Researcher: How does a nanobody grip a surface that mixes greasy helical side chains, exposed strand backbone and scattered polar groups? The target is a DUF2726 domain-containing protein from Shewanella.

Target sequence: MGVNIKLNPEKIANKPVGFFNKLNSIAKGKYNILYGTTMDNIVDIDKTDKPEDAHKHLQHCHLDYVVVDDNSAVKLVITDPQHNTPENNEFIDHSLAEVGIKVIHLAKNQQCDESLIRNSLAA

Starting nanobody: EVQLVESGGGLVQAGGFLRLSCELRGSISGITINAWFRQAPGKEREFVAGMGSDPYYAEFVKGRFTISRDNAKSTVYLQMSSLKPEDTAIYFCARIEFTQFGGGLLITFYWGRGTQVTVSS

Computed backbone of the complex, before any changes:
């Protein structure tokens, strides 16, 4: 039952060269990346009276890049503030800080600050 | 377990040629891109060439390098010509795997150990 879905590597592989350079600058030859996910996929809801509402809120908190190590531990989160409401950006920043995860915001031109990324991963 | 094994590096005079090979060992499933990166001393690793449907190259290549793939041998090649001293670097084969995760993509990088290319003047 249902639709068989298969990833098409050629649609991914035709991304411009700048995309691959950005991935490498984020991964630093050491990390893996979750690209284009939401908070519900990296955090669990700790006890709440409204678990359905909390989970739904997490699904609307967009994370552009999540840097993970070989043990799948989250090392850094990178967001484009334009991909969330101001309220969700504040929630993301605050919530991830509570669990010890640093958030870097992309500049308006979507450039990654390589120095800032390096310093954040060294900590 | 996935292993990428590079070979073909070495010392060559400016204007010379080298063919780098990257053999994929082990089983890997999923959607992948084969690529070459390089890292000169004191610099960040930088993209050189990738192979999707078509090959694509960093601007500094300027037609001097050709990436190709032999699926029967599970091997990716980088044919390097008109080599310059500034091409001196460790060349890394990479396999970039994309799998679906949580509405987005998990991008996993598999790296070889690298092969040294040294171009003397």
């Amino acid at each position: 039952m249902g639709v068989n879905i298969k990833l098409n590597p050629e649609k991914i592989a035709n991304k411009p060269v700048g995309f691959f350079n950005k991935l490498n600058s984020i991964a630093k030859g050491k990390y893996n990346i979750l690209y284009g996910t939401t908070m519900d996929n990296i955090v669990d809801i700790d006890k709440t009276d409204k678990p359905e509402d909390a989970h739904k809120h997490l699904q609307h908190c967009h994370l552009d890049y999540v840097v993970v190590d070989d043990n799948s531990a989250v090392k850094l989160v990178i967001t484009d503030p334009q991909h969330n409401t101001p309220e969700n950006n504040e929630f993301i920043d605050h919530s991830l800080a509570e669990v010890g995860i640093k958030v870097i915001h992309l500049a308006k031109n979507q450039q990654c600050d390589e120095s800032l990324i390096r310093n954040s991963l060294a900590a | 377990e996935v292993q990428l094994v590079e070979s073909g590096g070495g010392l060559v005079q400016a204007g010379g040629f080298l063919r780098l090979s990257c053999e994929l060992r082990g089983s890997i499933s999923g959607i992948t891109i084969n690529a070459w990166f390089r890292q000169a001393p004191g610099k960040e690793r930088e993209f050189v060439a990738g192979m999707g449907s078509d090959p694509y190259y960093a601007e500094f290549v300027k037609g001097r390098f050709t990436i190709s793939r032999d699926n029967a041998k599970s091997t990716v090649y980088l044919q390097m010509s008109s080599l310059k001293p500034e091409d001196t670097a460790i060349y890394f084969c990479a396999r970039i795997e994309f799998t679906q995760f949580g509405g987005g993509l998990l991008i996993t990088f598999y790296w070889g150990r690298g092969t040294q290319v040294t171009v003397s003047s």

Modeller: Every structure and outcome here is computed rather than measured, by comparing how predicted interfaces score. Numbering is sequential along each chain, with no antibody scheme. Initially, binder F47, Y56 and I96 gather around target F20, while CDR3 residues L105 and I107 pair backbone to backbone with target Y35 and I33.

Researcher: What does I31L do in CDR1?

Modeller: It scores level with the start, which remains the incumbent. Isoleucine touches target L7 and P9, whereas leucine touches P9 and I12, apparently exchanging one hydrophobic contact for an equivalent one.

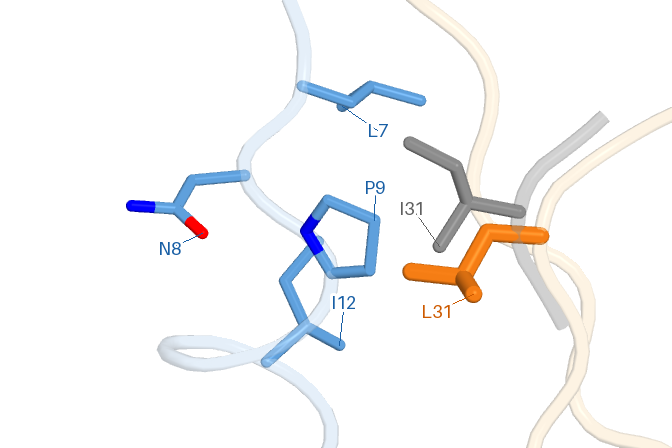
I31L beside target L7, P9 and I12, with the old side chain gray, the new one orange and target residues blue. In every panel, a dashed line is a polar contact in that particular model; a bond that most other predictions lack is treated as absent in the text.

Researcher: And F98L, in CDR3?

Modeller: The modelled interface deteriorates sharply. F98 rests against target I12, but the leucine variant has no reliable placement on the target. Leucine is also hydrophobic, so its shape may be the problem.

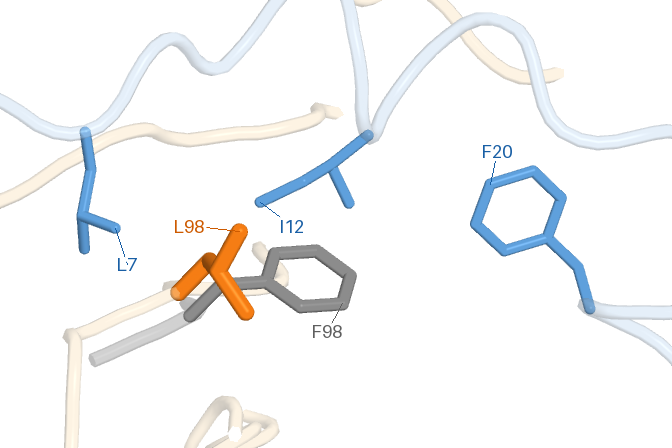
F98L overlaid on the earlier pose, near target L7, I12 and F20.

Researcher: What about I31L with L106A in CDR3?

Modeller: That scores far below the incumbent, with no dependable pose. Since I31L alone is neutral, suspicion falls on L106A. L106 lies against target L34, and alanine is probably too short to cover it.

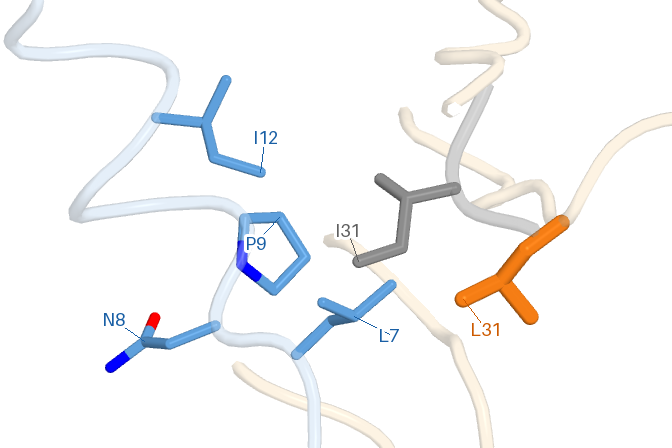
I31L near target L7, P9 and I12.

Researcher: Suppose I33R, Y56W and F109S change all three CDRs together.

Modeller: The interface deteriorates badly, and the docking becomes uncertain. In the incumbent, binder I33 contacts target I12, A13 and F20, Y56 contacts F20, and F109 covers L23 and A27. Adding charge, adding bulk or removing a ring could each disturb that hydrophobic surface.

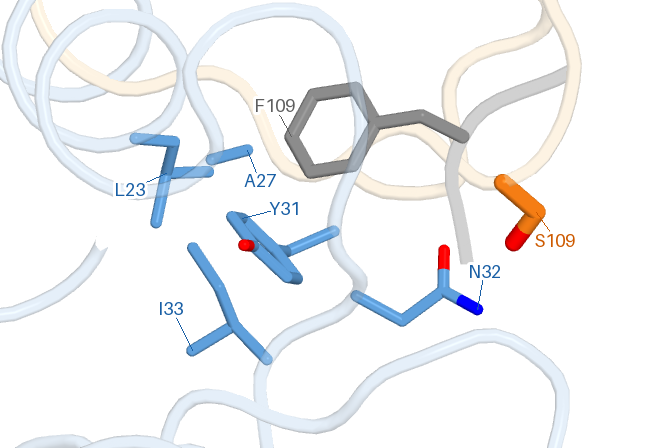
F109S superimposed on the earlier pose, near target L23, A27 and N32.

Researcher: How do F98I and L105N fare in CDR3?

Modeller: They score far lower, without a trustworthy pose. Besides altering the contact with target I12, the pair changes a residue whose backbone bonds to target Y35. Asparagine keeps those backbone groups but favors strand geometry less than leucine, which might loosen the pairing.

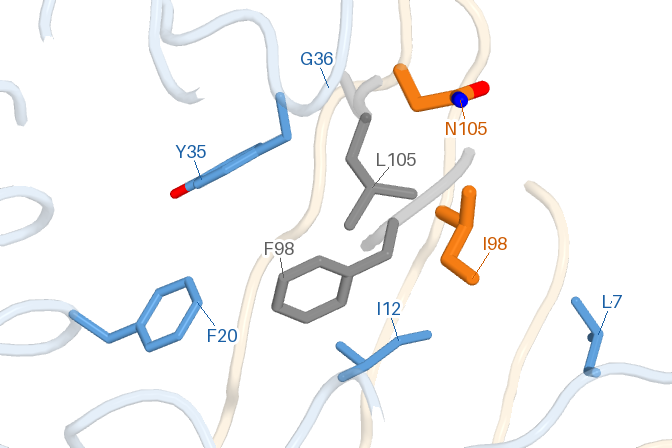
L105N and F98I with target I12, F20 and Y35.

Researcher: What happens with I33L, G102F and F109Y?

Modeller: The modelled interface deteriorates severely and cannot be placed with confidence. Binder G102 makes backbone hydrogen bonds to target T37 and N41, where a ring may fit poorly. However, reshaping binder I33 or adding a hydroxyl beside target L23 could also be responsible.

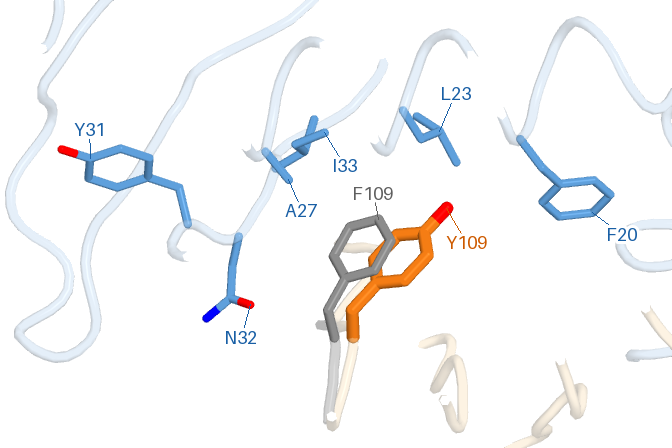
F109Y overlaid on the earlier pose, near target F20, L23 and A27.

Researcher: Take Y56F, I107L and T108R.

Modeller: This variant falls far below the incumbent, with no convincing pose. Y56 sits against target F20, I107 against L23 and Y35, and T108 against N32. The last two mutations both remove beta-branched residues, which suit strands, so the backbone pairing may suffer.

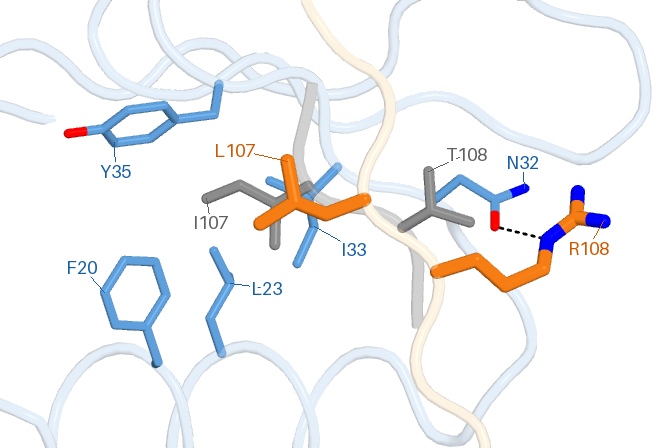
I107L and T108R beside target L23, N32, I33 and Y35.

Researcher: What about S53K in CDR2 with T108K in CDR3?

Modeller: The modelled interface improves, making this the incumbent. Serine's hydrogen bond to target E10 gives way to a lysine salt bridge, while K108 touches target N32 as threonine does. Binder Q100 and L105 also gain packing on target L7 and Y35, respectively. Charge pairing is a plausible cause, though neither lysine is tested alone.

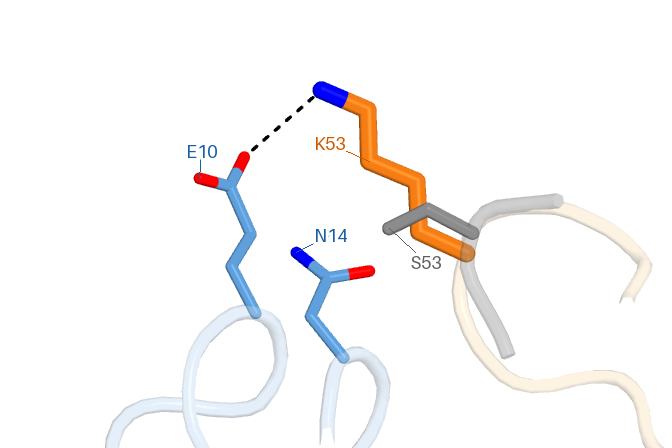
S53K with target E10 and N14.

Researcher: On that background, what do Y56F and I107L do?

Modeller: They score below the incumbent and are dropped. F56 still meets target F20, and L107 keeps isoleucine's packing and backbone pairing. Binder F101 loses its contact with target N41, but the contacts at the mutated positions do not explain the decline.

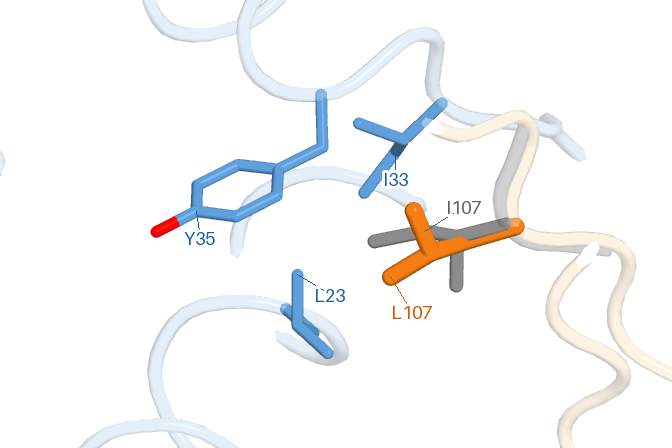
I107L among target L23, I33 and Y35.

Researcher: And Y56F combined with F98I and G102L?

Modeller: The interface improves, and all three mutations join the incumbent. F56 reaches target A13 as well as F20, and I98 extends from I12 to L7 and P9. L102 adds packing on target L34 while keeping the backbone bonds to T37 and N41. Binder K53 gains a backbone hydrogen bond with target E10, although F101 leaves N41.

Fuller hydrophobic coverage probably helps, but no single mutation can take the credit. With Y56F and F98I tolerated here, their earlier partners I107L and L105N look more suspect.

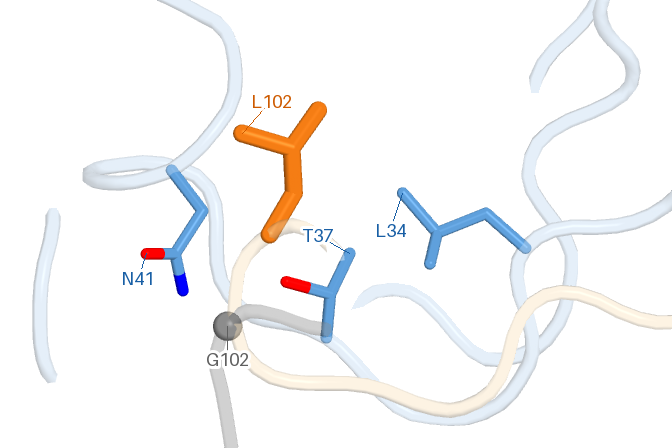
G102L beside target L34, T37 and N41.

Researcher: How about Y57S in CDR2 and G104N in CDR3?

Modeller: The pair scores far below the incumbent, leaving the pose unresolved. Y57 only grazes target V17, and G104 merely brushes the target from L34 to T37. Such light contacts explain little, though glycine may permit a backbone shape or close approach that asparagine cannot match.

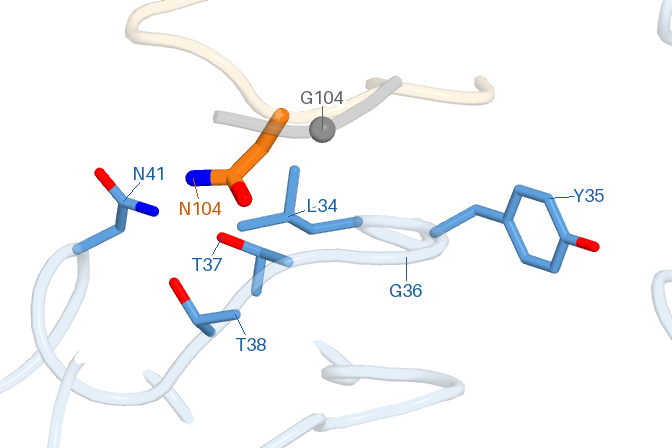
G104N laid over the earlier pose, near target L34, Y35, G36 and T37.

Researcher: What comes of I33F, F101L and K108Y?

Modeller: The modelled interface deteriorates steeply, and no pose is credible. In the incumbent, binder I33 fits against target I12 and A13, F101 against L34 and S72, and K108 against N32. A ring might crowd the first site, or leucine underfill the second, but the effects cannot be separated.

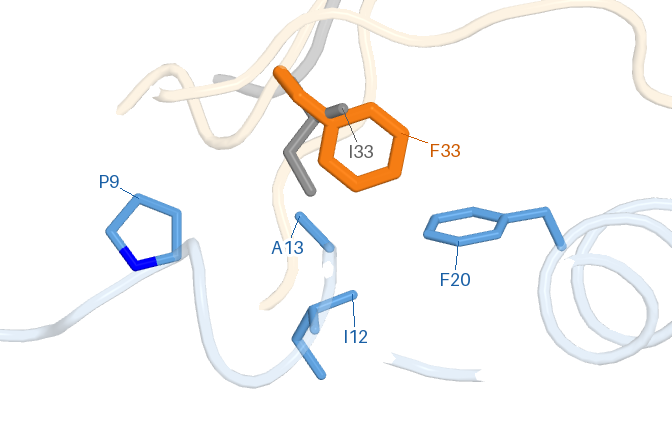
I33F superimposed on the earlier pose, near target I12, A13 and F20.

Researcher: Consider I31V, G103D and F109Y.

Modeller: Together they score much lower, with no settled docking. Valine shortens the side chain facing target L7 and P9, aspartate puts charge where glycine skims G36, T37 and N41, and tyrosine brings a hydroxyl toward L23. F109Y recurs in losing variants, but never alone.

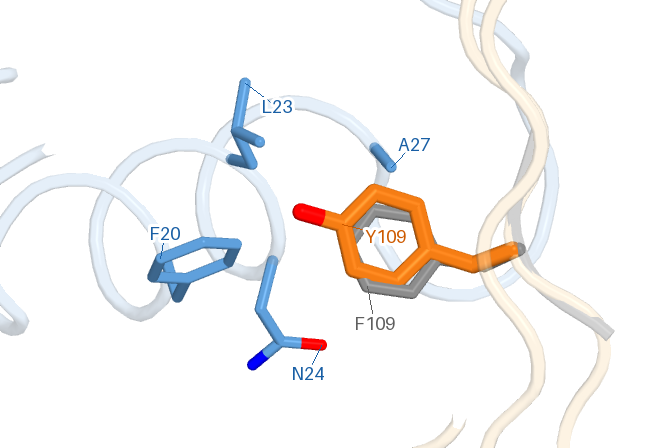
F109Y overlaid on the earlier pose, near target L23, N24 and A27.

Researcher: What do F101L, G103R and G104N do within CDR3?

Modeller: The interface deteriorates greatly, and the nanobody adopts a different pose. Position 101 leaves target L34 and S72 and finds no stable partner. R103 grazes target N71 and S72, while N104 hydrogen bonds to target D44. These contacts belong to the altered arrangement, suggesting that the changed loop no longer suits its original site.

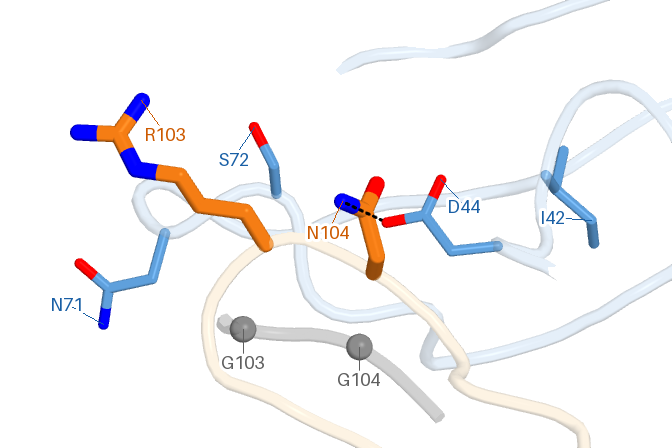
G104N and G103R, with the old binder laid onto the new pose, near target D44, N71 and S72.

Researcher: What does I31F do on its own?

Modeller: It scores above the incumbent and replaces it. Isoleucine's contacts with target L7 and P9 become phenylalanine's with P9 and E10. Binder Q100 gains a hydrogen bond to the target L7 backbone and packs against P9, and binder I33 regains target F20, although K53 loses its backbone bond with E10. Aromatic rings pack well on proline, which may explain why phenylalanine helps where leucine makes no difference.

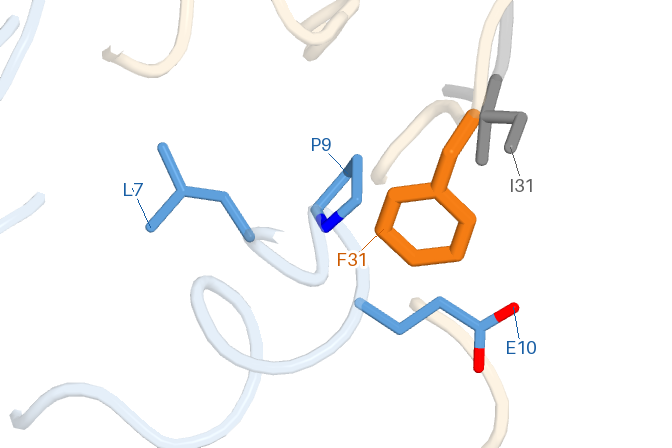
I31F beside target L7, P9 and E10.

Researcher: Which design is best overall?

Modeller: The one carrying I31F, S53K, Y56F, F98I, G102L and T108K. It scores far above the start, and its interface is predicted with confidence.

Its sequence: EVQLVESGGGLVQAGGFLRLSCELRGSISGFTINAWFRQAPGKEREFVAGMGKDPFYAEFVKGRFTISRDNAKSTVYLQMSSLKPEDTAIYFCARIEITQFLGGLLIKFYWGRGTQVTVSS

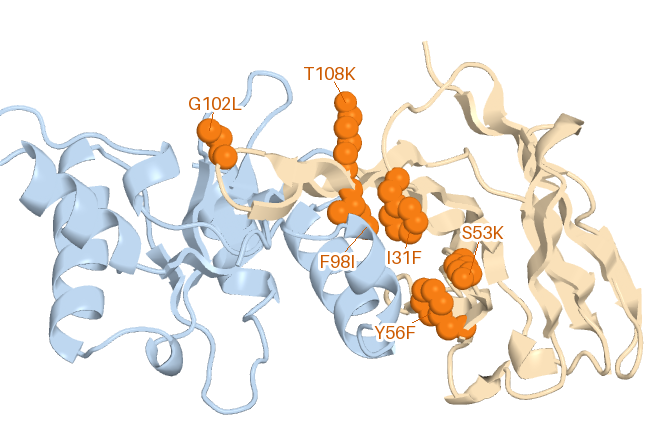
The final complex, with the target pale blue, the binder pale orange and side chains that differ from the start as orange spheres.

Researcher: What does this target want from a binder?

Modeller: The predictions favor well-shaped hydrophobic side chains over the target's helices. Binder F31 and I98 cover target P9, binder I33, F47, F56 and I96 surround target F20, and binder I107 and F109 cover target L23. Lysine at binder 53 plausibly suits target E10, though that salt bridge is not evident in the final model.

They also favor keeping CDR3's backbone pairing through L105 and I107, with F101, L102 and L106 against target L34, and glycines at binder 103 and 104. Avoid leucine at binder 98, and probably alanine at 106 and leucine at 107. Polar or charged replacements at binder 33, 103, 104, 105 and 109 look risky too, though that evidence comes entirely from combined mutations.